Our target is a MarR family protein from Paenibacillus, with this sequence: MENQAETHRNPAVIKNLRRFIVQLGRLEKHPFVFGKAGPLTPGEIHTIDAIGPEGGVFMSEVAHRLAITKGAVTQMILRLEEKNLVRRTPNPADSRSTLVSLTDAGLEAYRAHEAMHLNFIRDLSSQLDEREIEIFDKCLEKLCRHLTTE

We start from this 84-residue minibinder: MTLEEAADRLKDVASKYDGSNEDELQQAMQELQQALQEEGYGDFSVFIDLITDLVFLADDDEYEEALSIAAKAILVLAKQYRQQ

This is the structural model for those sequences.
Amino acid sequence: MENQAETHRNPAVIKNLRRFIVQLGRLEKHPFVFGKAGPLTPGEIHTIDAIGPEGGVFMSEVAHRLAITKGAVTQMILRLEEKNLVRRTPNPADSRSTLVSLTDAGLEAYRAHEAMHLNFIRDLSSQLDEREIEIFDKCLEKLCRHLTTE
Amino acid sequence: MTLEEAADRLKDVASKYDGSNEDELQQAMQELQQALQEEGYGDFSVFIDLITDLVFLADDDEYEEALSIAAKAILVLAKQYRQQ
Repeated sequence: MENQAETHRNPAVIKNLRRFIVQLGRLEKHPFVFGKAGPLTPGEIHTIDAIGPEGGVFMSEVAHRLAITKGAVTQMILRLEEKNLVRRTPNPADSRSTLVSLTDAGLEAYRAHEAMHLNFIRDLSSQLDEREIEIFDKCLEKLCRHLTTE
Repeated sequence: MTLEEAADRLKDVASKYDGSNEDELQQAMQELQQALQEEGYGDFSVFIDLITDLVFLADDDEYEEALSIAAKAILVLAKQYRQQ
């Protein structure tokens, strides 16, 4: 079965993937504006995502969701508090632990970032033909199943 | 490894991909992600992983279409970030 697809691979697809990786590096360093919060770095908005709209999340859980150290989460939370995007509250069940939630401004940033992802999906889907949409949907279903088992 | 070298290695491994060499493709993706992080681009690694997983999850007879979809996804992403 091996490598028959290799002789039929689309060179433009491989070239575009390589170009994207190069361009991604240039774009990722630029802060993006999400709602009225002003520019946010990718790390800041991903932390807002990890906290989520319901909030009440332990600092250790935020660190786990981001796959970074607790020290790095602490610094990120301090920066977001300075921007009035998150708040920390004592855990009523254990005053030694702290819960993190989004402020109203943080929630606005969260929703703007979510809309950016939905716009991405809409834009991508508009460029796919029926067979590509079918394949995309099937692959996304498999991916979602994979992610939920962790 | 430089980002250019990692991208070239990924291209080479992907051109040989048939599902049986998944370990090689995963290693090439990890090397690319590491090169991105070393050059300061680490925050998009999750998005790259998701797009790459589309290729891994395609059925063997849909591999070329999966690569086409991945390339289109990458271009849409780049376009959206340029508009910032």

All the structures and binding outcomes here are computed predictions, and none has been measured in an experiment.

The first mutant is E4M, in the binder's first helix. The starting design, our template for now, has no reliable placement on the target, so we can't say what Glu4 touches. Introduce E4M and what you get is no real shift in predicted binding. With Met4 the placement is still uncertain, and we keep the template.

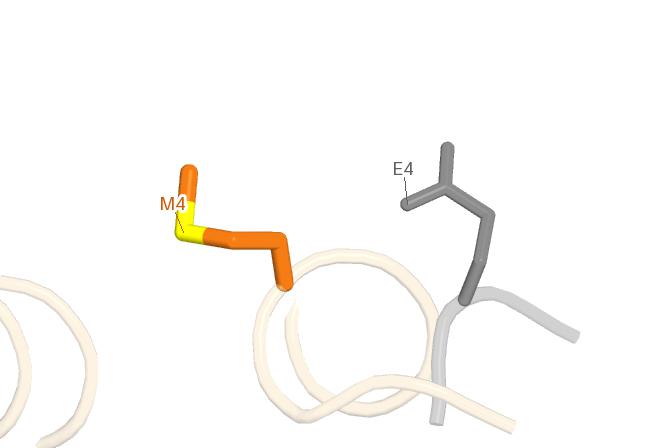
The E4M swap, with no target residue near enough to draw; in close-ups the old side chain is gray, the new one orange and target residues blue. Dashes in these pictures mark polar contacts in a single prediction; the discussion ignores those that don't recur across predictions.

Next, D43E lengthens an acidic side chain in helix 3, where Asp43 also has no assignable partners. Should this swap be made, recognition of the target is expected to continue much as before. The binder still doesn't settle anywhere, so Asp43 stays.

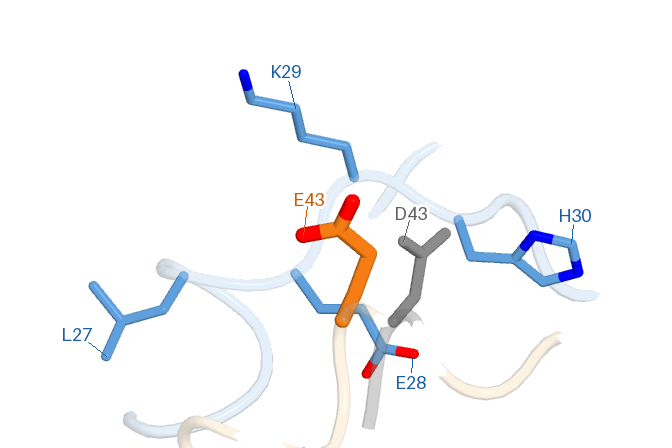
The D43E swap, with the target's Leu27, Glu28, Lys29 and His30.

A turn further along, V46A trims Val46, whose contacts are likewise unknown. Predicted binding under V46A is improved. The binder now takes up a definite position, with Ala46 against the target's Leu27. Perhaps a lone methyl group lets the helix approach where branched valine cannot. This mutant becomes the template.

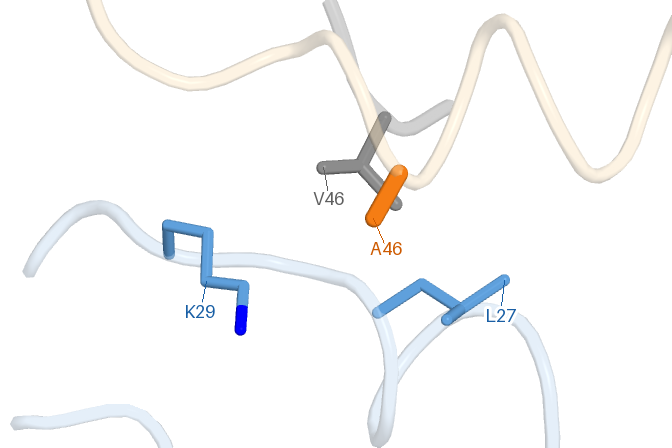
The V46A swap, with the target's Leu27 and Lys29.

In helix 4, E62K reverses the charge of Glu62, which rests on the target's Ile135 and forms a salt bridge with its Lys138. The swap is predicted to make the binder bind far worse. Its position becomes uncertain again, plausibly because attraction to that lysine has turned into repulsion. We keep Glu62.

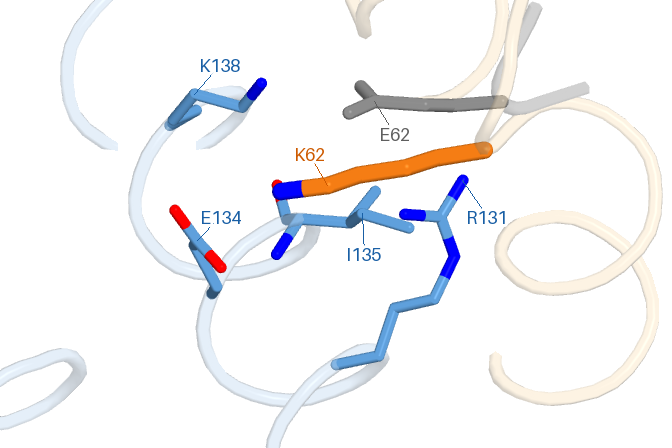
The E62K swap, with the target's Arg131, Glu134, Ile135 and Lys138.

Now take A46L and Q80N together. Ala46 touches the target's Leu27, while Gln80, in helix 4, lies against the target's Phe120 and hydrogen-bonds to its Asp123 and the backbone of its Asn119. Modelled binding after these swaps is worse than the template's. Neither new residue can be placed reliably. Crowding by leucine would fit what we saw with valine, but the shorter amide may matter too, and we take neither.

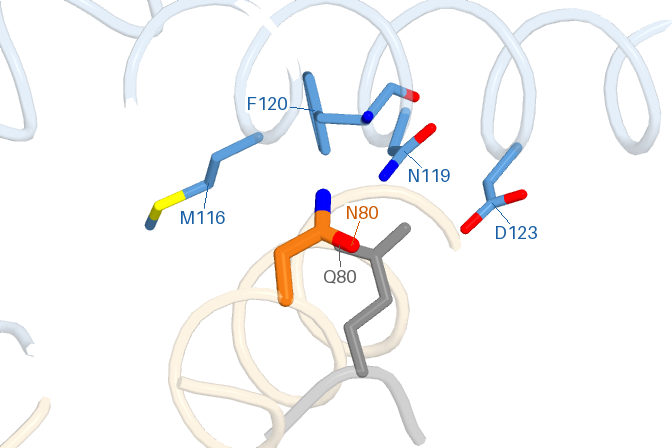
The Q80N swap, with the target's Met116, Asn119, Phe120 and Asp123.

Back in helix 3, the change is F47K, replacing a ring that sits against the target's Leu24. The predicted effect on the binder's hold? Far tighter. Lys47 lies along the target's Leu24, Leu27 and Glu28 and forms a salt bridge with that glutamate. The binder's Asp43 also gains contact with the target's Glu28 and hydrogen bonds to the backbone of its Lys29 and His30. Lysine seems to suit this boundary, offering a hydrocarbon stem to the leucines and a positive tip to the acid. We carry it forward.

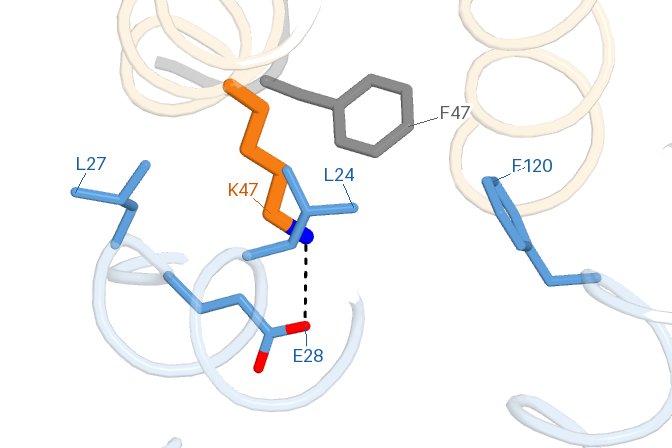
The F47K swap, with the target's Leu24, Leu27, Glu28 and Phe120.

In helix 4, A73V enlarges Ala73, which touches the target's Leu124. Introduce it and what you get is an improvement in computed binding. Val73 keeps that contact and reaches the target's Phe136, probably filling spare hydrophobic space. Elsewhere, the binder's Leu77 meets the target's Leu24 and the binder's Tyr81 hydrogen-bonds to the target's Glu28, although binder residues Asp43 and Gln80 give up some contacts. Val73 joins the template.

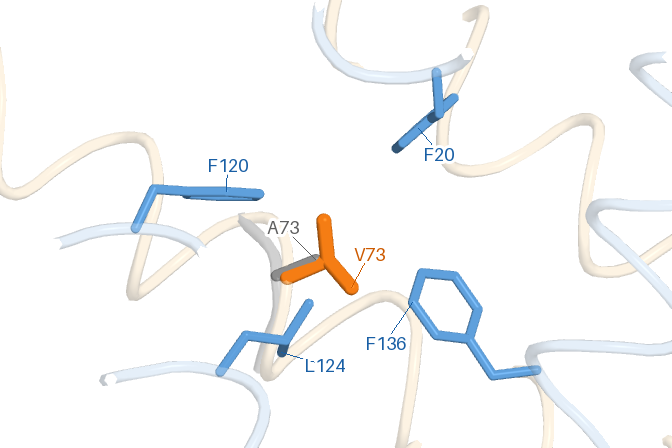
The A73V swap, with the target's Phe20, Phe120, Leu124 and Phe136.

At the same position, V73K puts lysine where valine meets the target's Leu124 and Phe136. Should this swap be made, recognition is predicted to deteriorate sharply. No dependable binding position remains. The likely cost is burying a charge among oily side chains, whereas the binder's Lys47 has an acid to pair with. Valine stays.

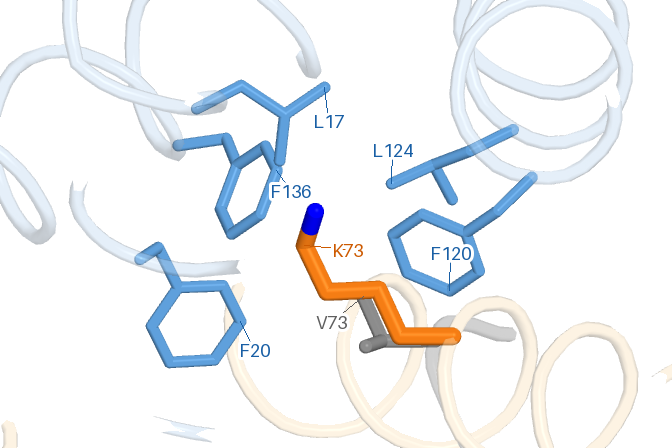
The V73K swap, with the target's Leu17, Phe20, Phe120, Leu124 and Phe136.

The mutant Q80Y replaces Gln80, which in the current template touches only the target's Met116. Modelled binding under Q80Y is impaired. Yet Tyr80 contacts the target's Met116, Asn119 and Phe120, with hydrogen bonds to the backbone of the latter two and to its Asp123. These added contacts don't explain the result. We keep glutamine.

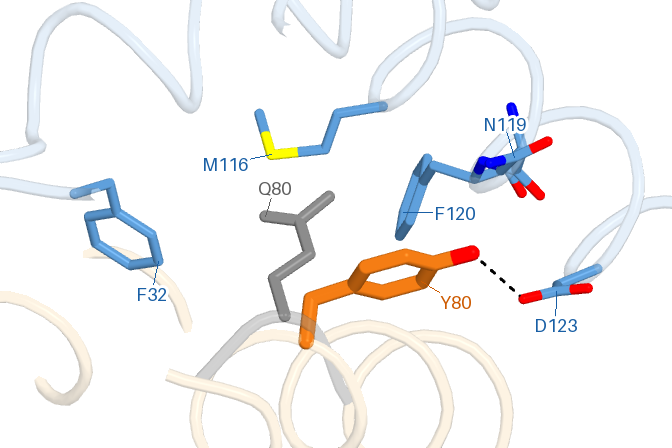
The Q80Y swap, with the target's Phe32, Met116, Asn119, Phe120 and Asp123.

Next door, Y81K replaces Tyr81, which hydrogen-bonds to the target's Glu28 and leans on its Phe32. Predicted binding after this swap is worse than the template's. You might expect a salt bridge, but Lys81 only grazes the target's Glu28 and His30, and the binder's Tyr41 and Val73 lose some packing. Lysine apparently replaces neither the ring nor its hydroxyl, so tyrosine remains.

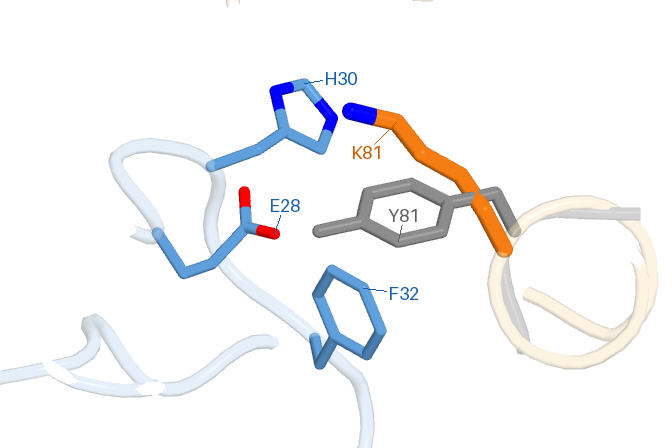
The Y81K swap, with the target's Glu28, His30 and Phe32.

Consider L57D with L77E. Leu57, in helix 3, lies against the target's Lys142 and Leu143 and makes a backbone hydrogen bond to that lysine. Leu77, in helix 4, touches the target's Leu24 and Phe120. In the prediction, the pair makes the binder bind far worse. The complex loses its defined arrangement, probably because carboxylates are costly to bury on nonpolar surfaces. We can't separate the two swaps, and both leucines stay.

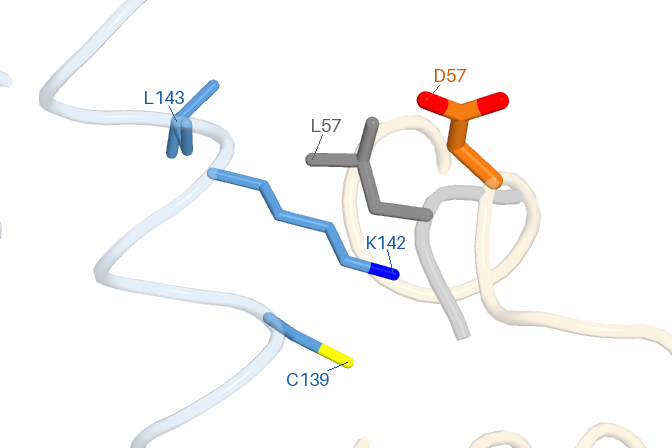
The L57D swap, with the target's Cys139, Lys142 and Leu143.

Our next change is I48Y plus E62D. Ile48, in helix 3, has no consistent contact with the target, while Glu62 still meets the target's Ile135 and Lys138. The computed effect on the hold? Tighter. Tyr48 finds no lasting partner either, but Asp62 keeps the old contacts and adds a salt bridge to the target's Arg131. That bridge is a tempting explanation, though neither swap is tested alone. Both enter the template.

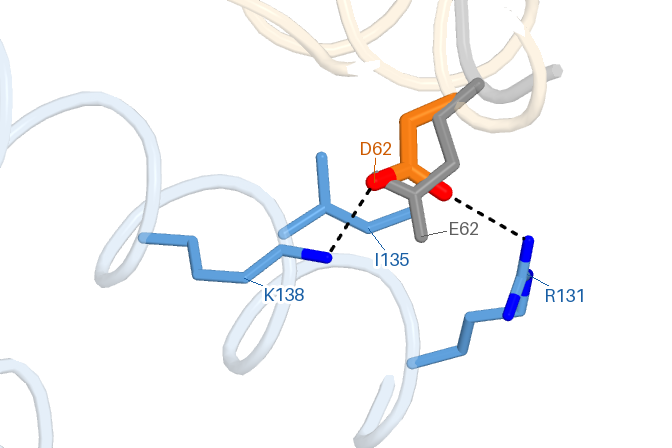
The E62D swap, with the target's Arg131, Ile135 and Lys138.

Now we have D59Q with Y81F. Asp59, in the loop between helices 3 and 4, forms salt bridges with the target's Lys138 and Lys142, and Tyr81 engages the target's Glu28 and Phe32. Introduce both swaps and what you get is a steep decline in predicted binding. Gln59 has no stable partner, and Phe81 retains only the target's Phe32. Either loss of polar contacts could be responsible, so the template stands with that question open.

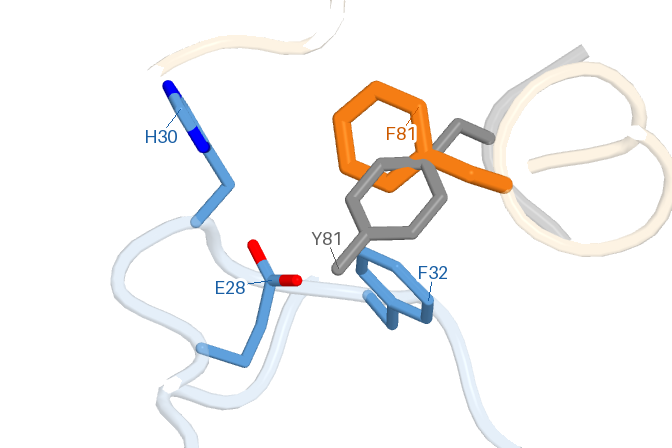
The Y81F swap, with the target's Glu28, His30 and Phe32.

With Q80R we return to Gln80 and its contact with the target's Met116. Should this swap be made, recognition is expected to deteriorate. Arg80 touches the target's Met116 and Phe32, but the binder's Tyr41 and Asp43 lose contacts with the target's His30 and Lys29, respectively. That disturbance may contribute, though the contacts offer no common reason why glutamine outdoes both arginine and tyrosine. Gln80 stays.

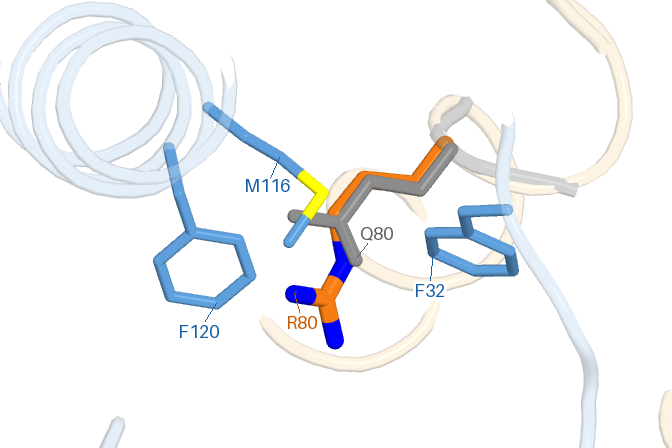
The Q80R swap, with the target's Phe32, Met116 and Phe120.

In helix 3, I51E replaces Ile51, which rests on the target's Leu24. Computed binding under I51E is severely impaired. The binder can no longer be placed with confidence, presumably because glutamate brings an unpaired charge to a hydrophobic patch. We keep isoleucine.

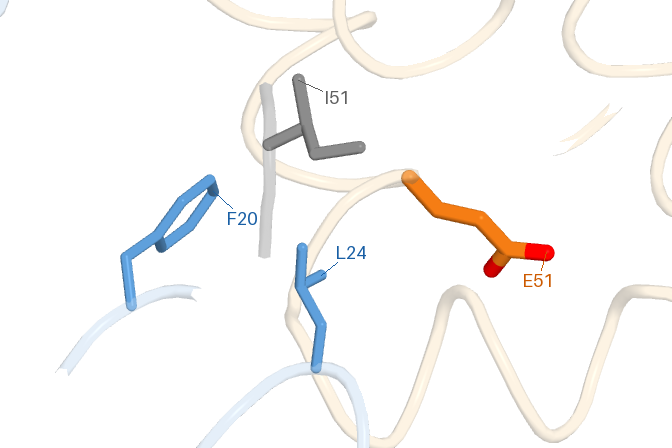
The I51E swap, with the target's Phe20 and Leu24.

In the same helix, take D43W with L50Y. Asp43 sits near the like charge of the target's Glu28, touches its Lys29, and hydrogen-bonds to the backbone of its Lys29 and His30. Leu50 nestles among the target's Phe20, Gln23, Leu24, Leu27 and Leu143. These swaps are predicted to make the binder bind far worse. Trp43 merely rests on the target's His30, without the hydrogen bonds, while Tyr50 keeps all of leucine's neighbours. Lost bonds, a crowded ring or both could be the cause, and we take neither swap.

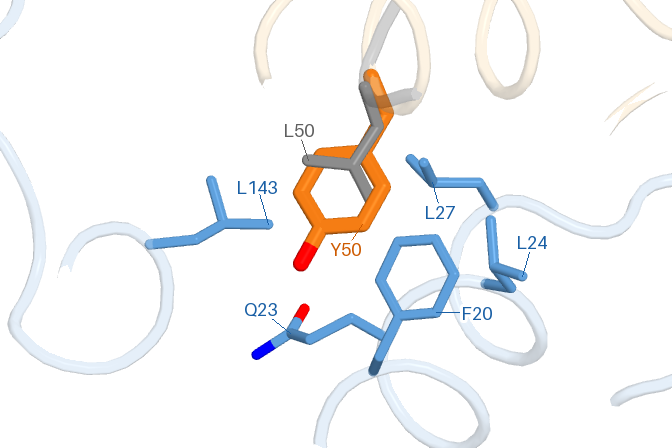
The L50Y swap, with the target's Phe20, Gln23, Leu24, Leu27 and Leu143.

The best design therefore carries V46A, F47K, I48Y, E62D and A73V. It is predicted to bind far better than the starting design, through a confidently modelled interface.

Here is its sequence: MTLEEAADRLKDVASKYDGSNEDELQQAMQELQQALQEEGYGDFSAKYDLITDLVFLADDDDYEEALSIAAKVILVLAKQYRQQ

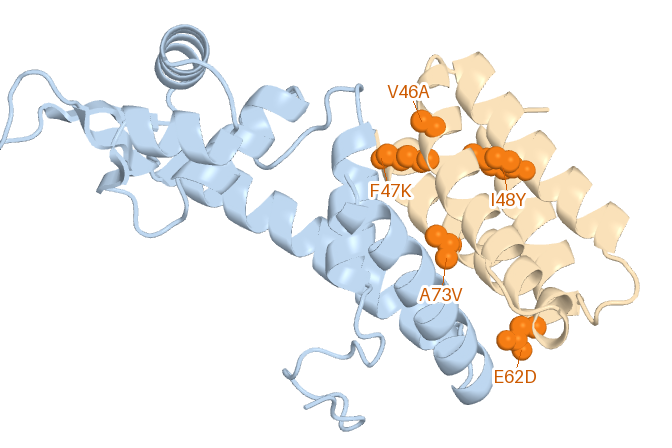
The whole final complex, with the target pale blue, the binder pale orange and the side chains that differ from the start as orange spheres.

So what does this target want? The predictions favor a hydrophobic centre on binder helices 3 and 4, where Leu50, Ile51, Leu54, Leu57, Ile69, Val73, Val76 and Leu77 cover a surface that includes the target's Phe20, Leu24, Phe120, Leu124, Phe136 and Leu143. Size preferences are local: alanine does better than valine at binder position 46, and valine better than alanine at 73.

Around that centre, they favor matched polar groups. Lys47 and Tyr81 engage the target's Glu28, Asp43 bonds to the target's loop backbone, and acids at binder positions 59 and 62 face the target's Arg131, Lys138 and Lys142. Our evidence for keeping the binder's Asp43, Leu50, Leu57, Asp59 and Leu77 comes from paired swaps, so it is less direct.

Finally, the predictions argue against putting charges in the hydrophobic centre, placing lysine at binder position 62 or 81, and enlarging Gln80, even when the larger side chain touches more of the target.